Q: The target is a SpoVG family protein from a Clostridia bacterium: MQIEVIKLNKVDHQRIKGLATIKVENFGKIAGIRVIQGDNNLYCVPPNQSYKEDGLRRWMNIITFEQSLWRKIQEKILKRYKEIIGDERERAG

The starting design is a 92-residue minibinder: MKKFKYPFYINGKEVEKEVLLDKGELVLIYQEPEKKVKEKLKKLDKSKIEKIIPVDEDWTLVVLDLSKLSREEILKILDEIPPSSPFIEPEN

Predicted structure:
Amino acid sequence: MQIEVIKLNKVDHQRIKGLATIKVENFGKIAGIRVIQGDNNLYCVPPNQSYKEDGLRRWMNIITFEQSLWRKIQEKILKRYKEIIGDERERAG
Amino acid sequence: MKKFKYPFYINGKEVEKEVLLDKGELVLIYQEPEKKVKEKLKKLDKSKIEKIIPVDEDWTLVVLDLSKLSREEILKILDEIPPSSPFIEPEN
């Protein structure tokens, strides 16, 4: 299954560092994947949504990936993010 | 780090989880341009909005400063915001 990071926007925030859109061969595009700065690492979070119904807030993942596929998606997104950051640091320096 | 317990509703059952807000900030993510997001949030107390970050023409983040609010005040605000993809870190 071919995965392509087709868009990655940097976010000017201490914890949320980026928003990614991927294209999945034979499926389509998935937007809203977040790049998050953890305490010691970067990681990704799939798109989710919360909404309110009758005073109760519900939380829902929009999509759940198989573990091996999700690892591949994260690796591609984080590699792209680090390349963008690395290029910017070189030009600033 | 601000911590408070929030009653989520998951699979038809209330599940209380502790929420962690770095610097007391709650980040709301909308797949909408800034103008539409501002309209959706017009009922929200503007003093709670720390900043609005237009990421793309299609994406806007809203950072809320909840650092000085009690749990009850936070729950009231969470009840008032329109549907969004909040960044809330539950304690693992």
């Amino acid at each position: 299954m071919q995965i392509e990071v087709i868009k990655l926007n940097k976010v000017d925030h201490q914890r949320i560092k980026g928003l990614a859109t991927i294209k999945v061969e034979n499926f389509g595009k998935i937007a809203g994947i977040r790049v998050i700065q953890g305490d010691n690492n970067l990681y990704c979070v799939p798109p989710n949504q919360s909404y309110k119904e009758d005073g109760l807030r519900r939380w829902m993942n929009i999509i759940t990936f198989e573990q091996s596929l999700w690892r591949k998606i994260q690796e591609k997104i984080l590699k792209r993010y680090k390349e963008i950051i690395g290029d910017e640091r070189e030009r600033a320096g | 780090m601000k911590k408070f317990k929030y009653p989520f509703y998951i699979n038809g059952k209330e599940v209380e989880k502790e929420v962690l807000l770095d610097k007391g900030e709650l980040v709301l993510i909308y797949q909408e341009p800034e103008k539409k997001v501002k309209e959706k949030l017009k009922k929200l107390d503007k003093s709670k909005i720390e900043k609005i970050i237009p990421v793309d023409e299609d994406w806007t983040l809203v950072v809320l400063d909840l650092s000085k609010l009690s749990r009850e005040e936070i729950l009231k605000i969470l009840d008032e915001i329109p549907p969004s993809s909040p960044f809330i870190e539950p304690e693992n």

Where do they meet?

A: The binder covers target strands carrying K7, N9, L19, A31 and R34, the loop from V11 to I16, and the stretch from N48 to R58. Every structure and binding outcome here is computed, not measured.

Q: Does V55Y enhance binding?

A: No, predicted binding falls. Binder V55 rests on target N9, V11 and L19, whereas the variant finds no reliable pose. Tyrosine is probably too bulky for this strand position.

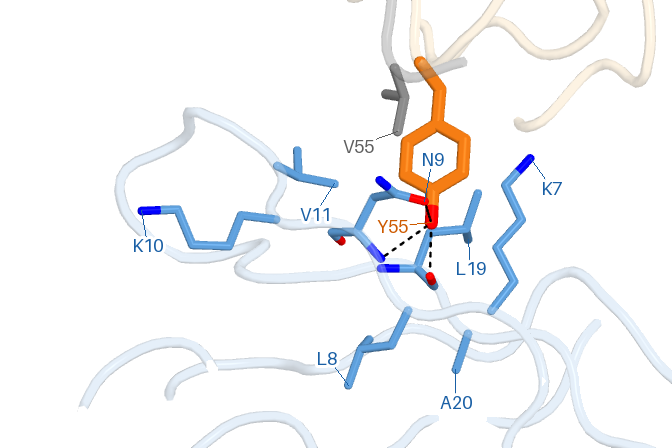
V55Y near target N9, V11 and L19, with the old side chain gray, the new one orange and target residues blue. Here and below, any dashes link polar atoms that lie close in one sampled model; some don't hold up in repeat predictions, and the text doesn't count them.

Q: Is K48L/D56E bad news?

A: No, it's good news in the prediction, and this becomes the parent sequence. Binder loop residue 48 makes no lasting contact either way. E56 keeps the salt bridge to target K7 and adds a hydrogen bond to N9, plausibly through its longer reach. The pose shifts, and binder D58 also pairs with target K7. Neither swap is tested alone.

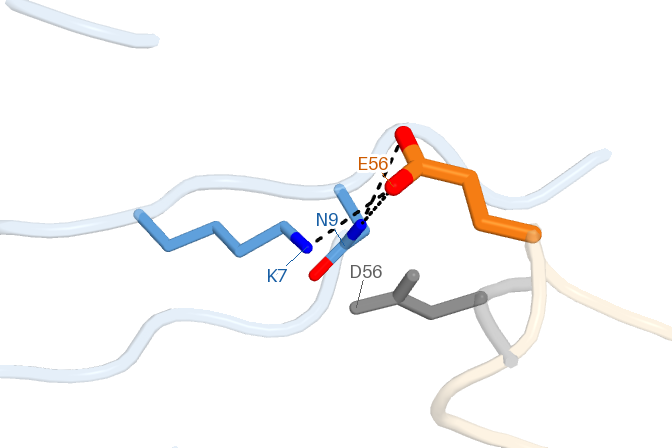
D56E with target K7 and N9.

Q: Would L26F hurt how the binder sticks?

A: No, it should help greatly, and it joins the parent sequence. Neither side chain at this loop position steadily touches the target. Yet the binder's first strand gains contacts: F4 lies against target W59, while P7 meets R58 and forms a backbone hydrogen bond with W59. Phenylalanine may act indirectly, through the binder's own packing.

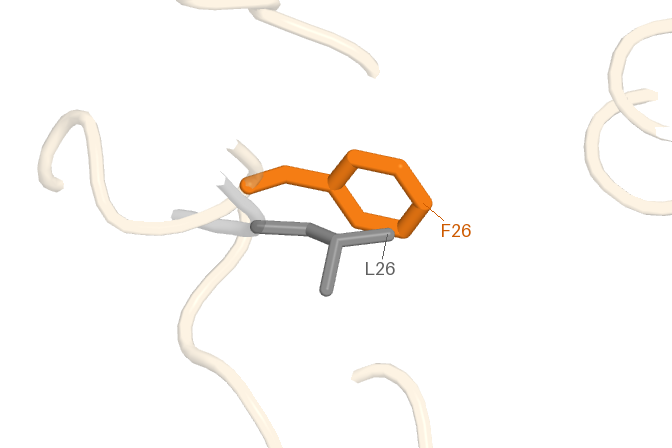
L26F, with no target residue close enough to draw.

Q: True or false: K17I/V19I would outperform the parent sequence.

A: False, it is predicted to do far worse. Both original residues, on the binder's second strand, lack steady target contacts, and I17 only grazes target W59. Binder F4 and P7 lose their hold on target R58 and W59, perhaps because the neighboring strand is disturbed.

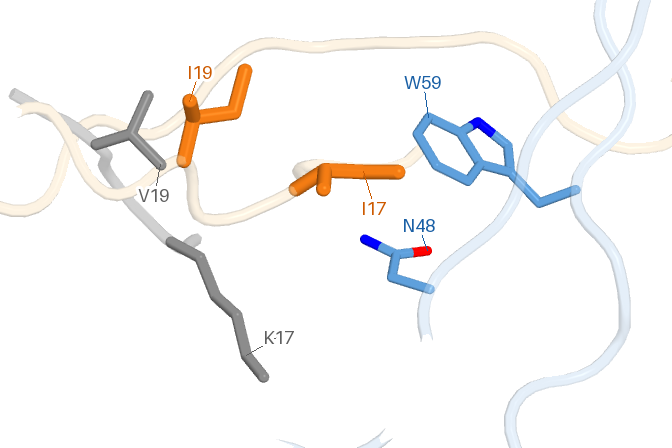
K17I/V19I with target N48 and W59.

Q: Is Y6G a help, a hindrance or neither?

A: A major hindrance, by prediction. Binder Y6 lies against target W59, and with glycine no convincing pose emerges. Losing the ring and making the strand more flexible could both contribute.

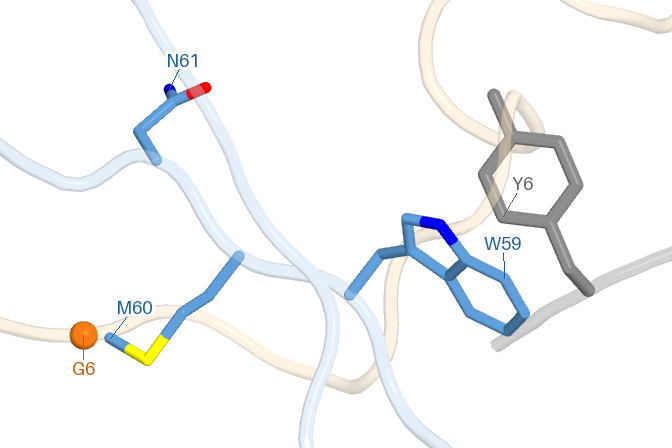
Y6G on the parent pose, with target W59, M60 and N61.

Q: Does D79E improve binding?

A: No, it reduces predicted binding. Both acids, on the binder's second helix, form salt bridges with target K52 and R57. However, binder L78 stops packing against R57, so the longer side chain may fit this spot less well.

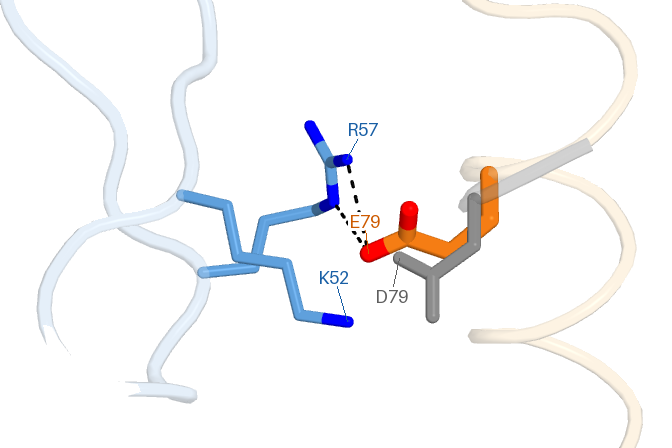
D79E with target K52 and R57.

Q: Is E56D/S67R bad news?

A: Yes, very bad news for modelled binding. D56 keeps the salt bridge to target K7 but merely touches N9, without the hydrogen bond. Binder loop residue 67 has no steady contact before or after. The F4 and P7 contacts with target R58 and W59 also go, and either swap could be responsible.

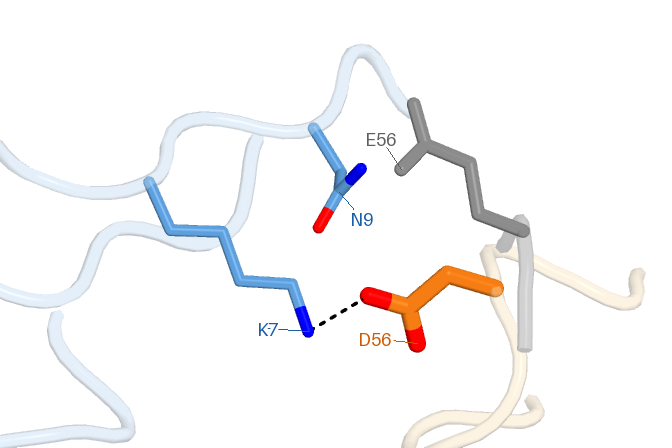
E56D with target K7 and N9.

Q: Would I53E/E56D hurt?

A: Yes, it's predicted to hurt badly. Binder I53, on the fourth strand, leans on target H13, whereas glutamate puts negative charge near target D12, probably causing repulsion. D56 again lacks the hydrogen bond to target N9, and binder F4 and P7 lose contacts. The blame can't be divided.

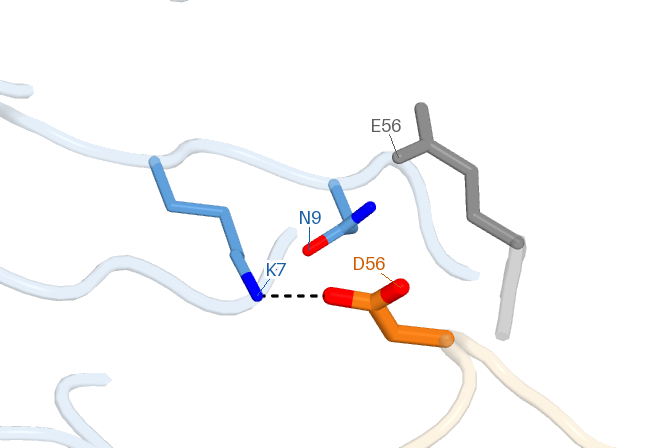
E56D with target K7 and N9.

Q: True or false: I53V would beat the parent sequence.

A: False, it should fall far short. Valine gives up the packing on target H13 and just brushes D12, and the binder's F4 and P7 contacts slip. Even without a charge, a shorter side chain fares poorly, suggesting that isoleucine's reach matters.

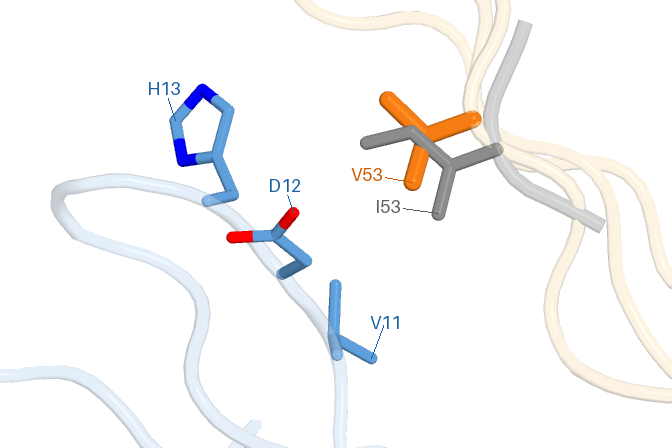
I53V with target V11, D12 and H13.

Q: What's the verdict on P7K?

A: A severe hindrance in the model, with no dependable pose. Binder P7 nestles against target R58 and W59 and bonds to the W59 backbone. Lysine sacrifices proline's rigidity and probably brings positive charge near target R57 and R58.

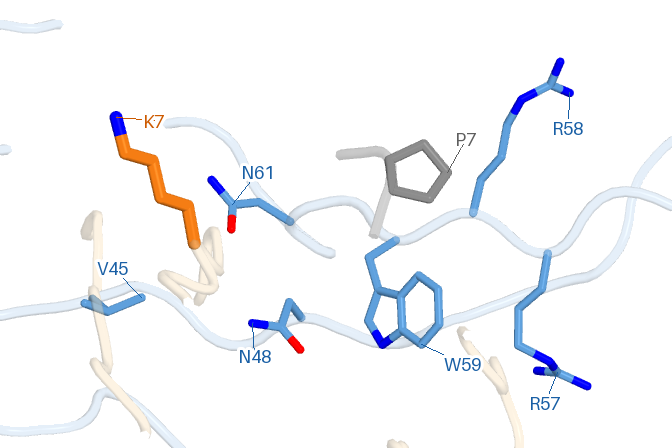
P7K on the parent pose, with target R57, R58 and W59.

Q: Does Y9W/D79A enhance binding?

A: No, predicted binding drops. Binder W9 keeps the backbone bond to target W59 and reaches M60, but loses tyrosine's hydrogen bond to R58. A79 trades the salt bridges with target K52 and R57 for a backbone bond to K52. Either polar loss could matter.

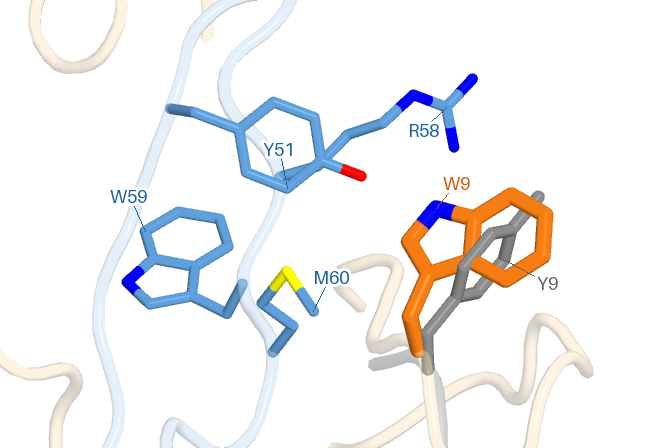
Y9W with target Y51, R58, W59 and M60.

Q: Is V27I bad news?

A: Yes, the predicted loss is large. Binder V27, on the third strand, touches target H13 and I16, but isoleucine keeps only I16. Binder F4 and P7 lose contacts too, so the extra methyl group may unsettle how the binder sits.

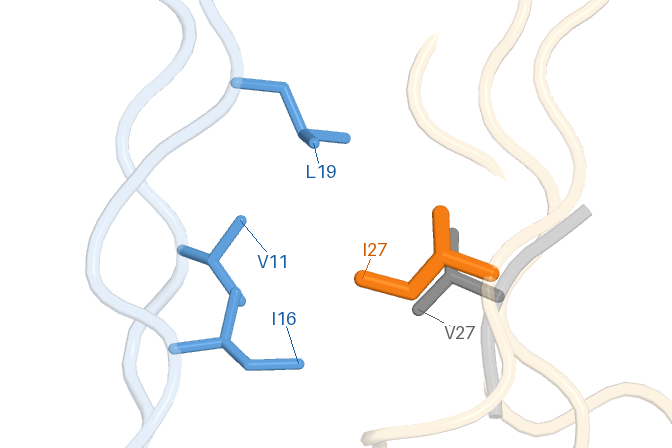
V27I with target V11, I16 and L19.

Q: Would V55T hurt?

A: Yes, it's expected to hurt a lot. Binder V55 packs against target N9, while threonine only skims N9, K10 and V11, and binder F4 and P7 come off target W59. Together with V55Y, this suggests a need for a small, nonpolar side chain.

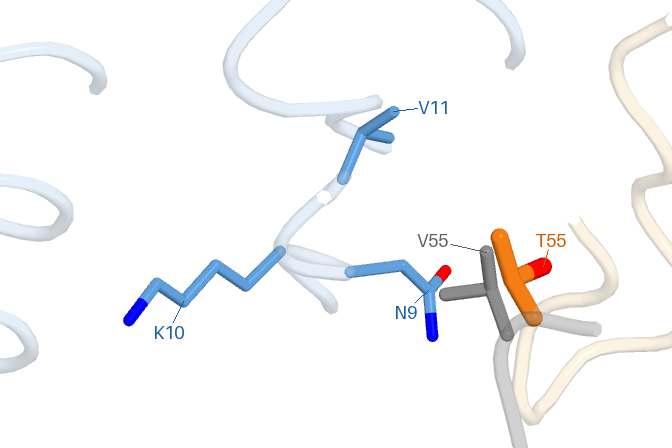
V55T with target N9, K10 and V11.

Q: True or false: I88A would outperform the parent sequence.

A: False, it would trail far behind in predicted binding. I88, in the binder's last loop, sits against target I63, a hydrophobic contact that alanine seems too short to make. The pose shifts, and binder F4 and P7 leave target W59.

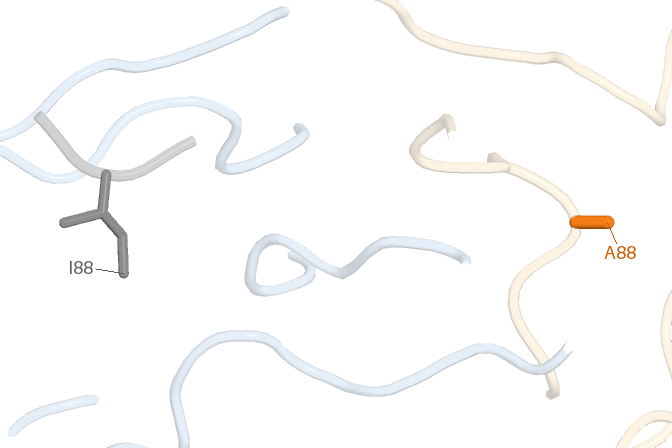
I88A, with no target residue close enough to draw.

Q: Is E25Q a help, a hindrance or neither?

A: A large predicted hindrance. Binder loop residue E25 lies against target R15, and the glutamine variant has no trustworthy pose. The two are similar in shape, so the lost negative charge may be the cause, although the parent shows no salt bridge there.

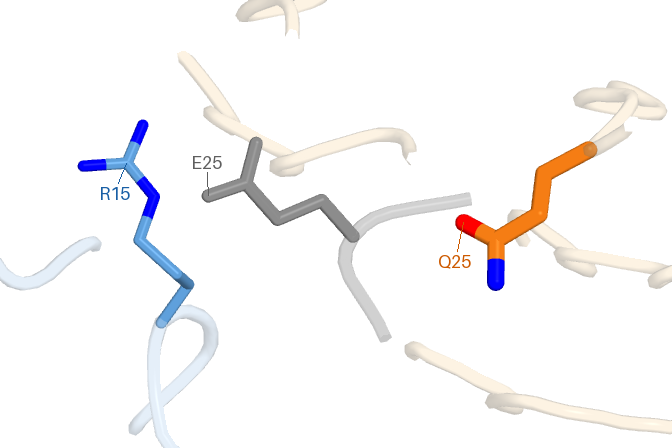
E25Q on the parent pose, with target R15.

Q: Does F4Y strengthen binding?

A: No, it sharply weakens predicted binding. Binder F4 rests on target W59, but tyrosine makes no lasting contact. The pose moves, and binder Y6 and P7 lose contacts with target W59 and R58. The added hydroxyl may be hard to accommodate.

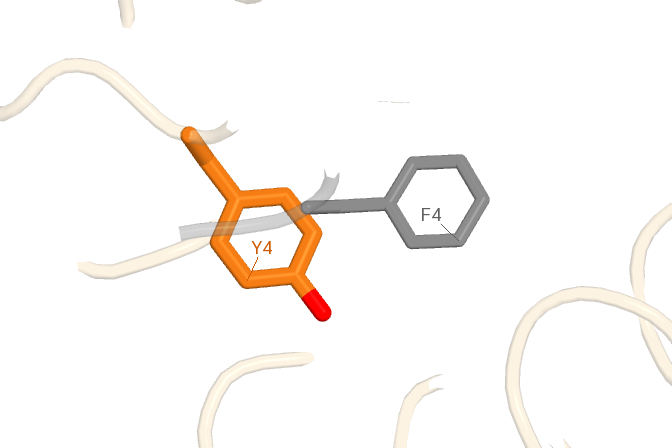
F4Y, with no target residue close enough to draw.

Q: Is F8M/L78E bad news?

A: Yes, very bad news in the prediction. Binder F8 spans target N48, W59, M60 and N61, while methionine retains only W59. Binder L78 packs against target R57 and W59, with a backbone bond to R57, but glutamate scarcely reaches R57 despite their opposite charges. Both swaps give up hydrophobic packing, and their effects can't be separated.

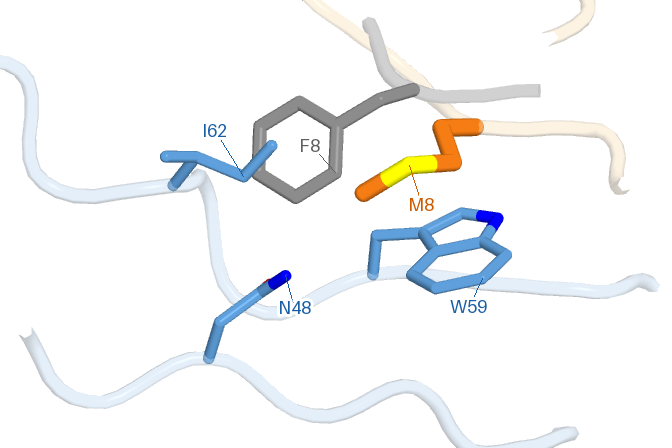
F8M with target N48, W59 and I62.

Q: Would E89I hurt?

A: Yes, it's predicted to hurt. Binder E89, near the chain's end, forms a backbone hydrogen bond with target K29, and isoleucine has no steady contact. Since that bond doesn't involve the side chain, the contacts leave the cause unclear.

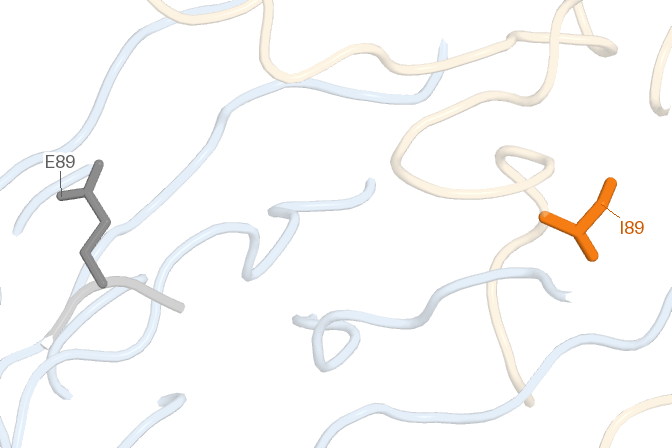
E89I, with no target residue close enough to draw.

Q: Which design comes out best?

A: The one carrying K48L/D56E/L26F, which has a confidently modelled interface and is predicted to bind far better than the start: MKKFKYPFYINGKEVEKEVLLDKGEFVLIYQEPEKKVKEKLKKLDKSLIEKIIPVEEDWTLVVLDLSKLSREEILKILDEIPPSSPFIEPEN

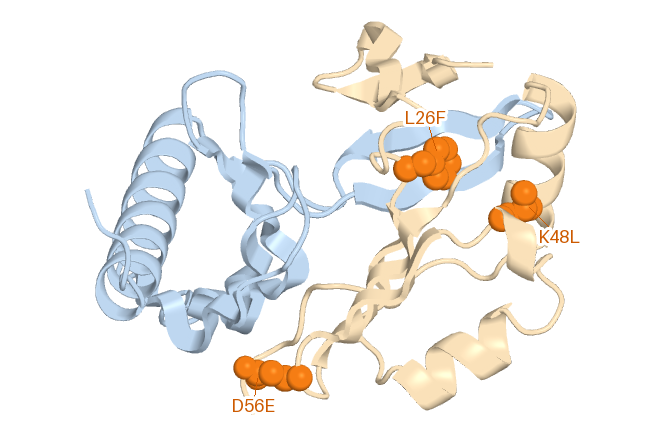
The final complex, with the target pale blue, the binder pale orange and the changed side chains as orange spheres.

Q: What does this target want from a binder?

A: The predictions favor a hydrophobic cluster around target W59, made of binder F4, Y6, P7, F8 and L78, with backbone bonds from P7 and Y9. Many poorer designs loosen this patch, even through swaps elsewhere, while F26 seems to support it indirectly.

They also favor closely sized nonpolar residues: binder V27 and I53 at target H13, V55 at N9, and I88 at I63. Binder W59 and F87 cover the area around target A31, though neither is varied.

Acids suit the target's basic residues: binder E56 and D58 at K7, D79 at K52 and R57, and E25 beside R15.

The predictions argue against glycine at binder position 6, lysine at 7, bulk or polarity at 55, shortening 53 or 88, and probably an acid near target D12. Even conservative swaps such as F4Y, V27I and E25Q carry a large predicted cost.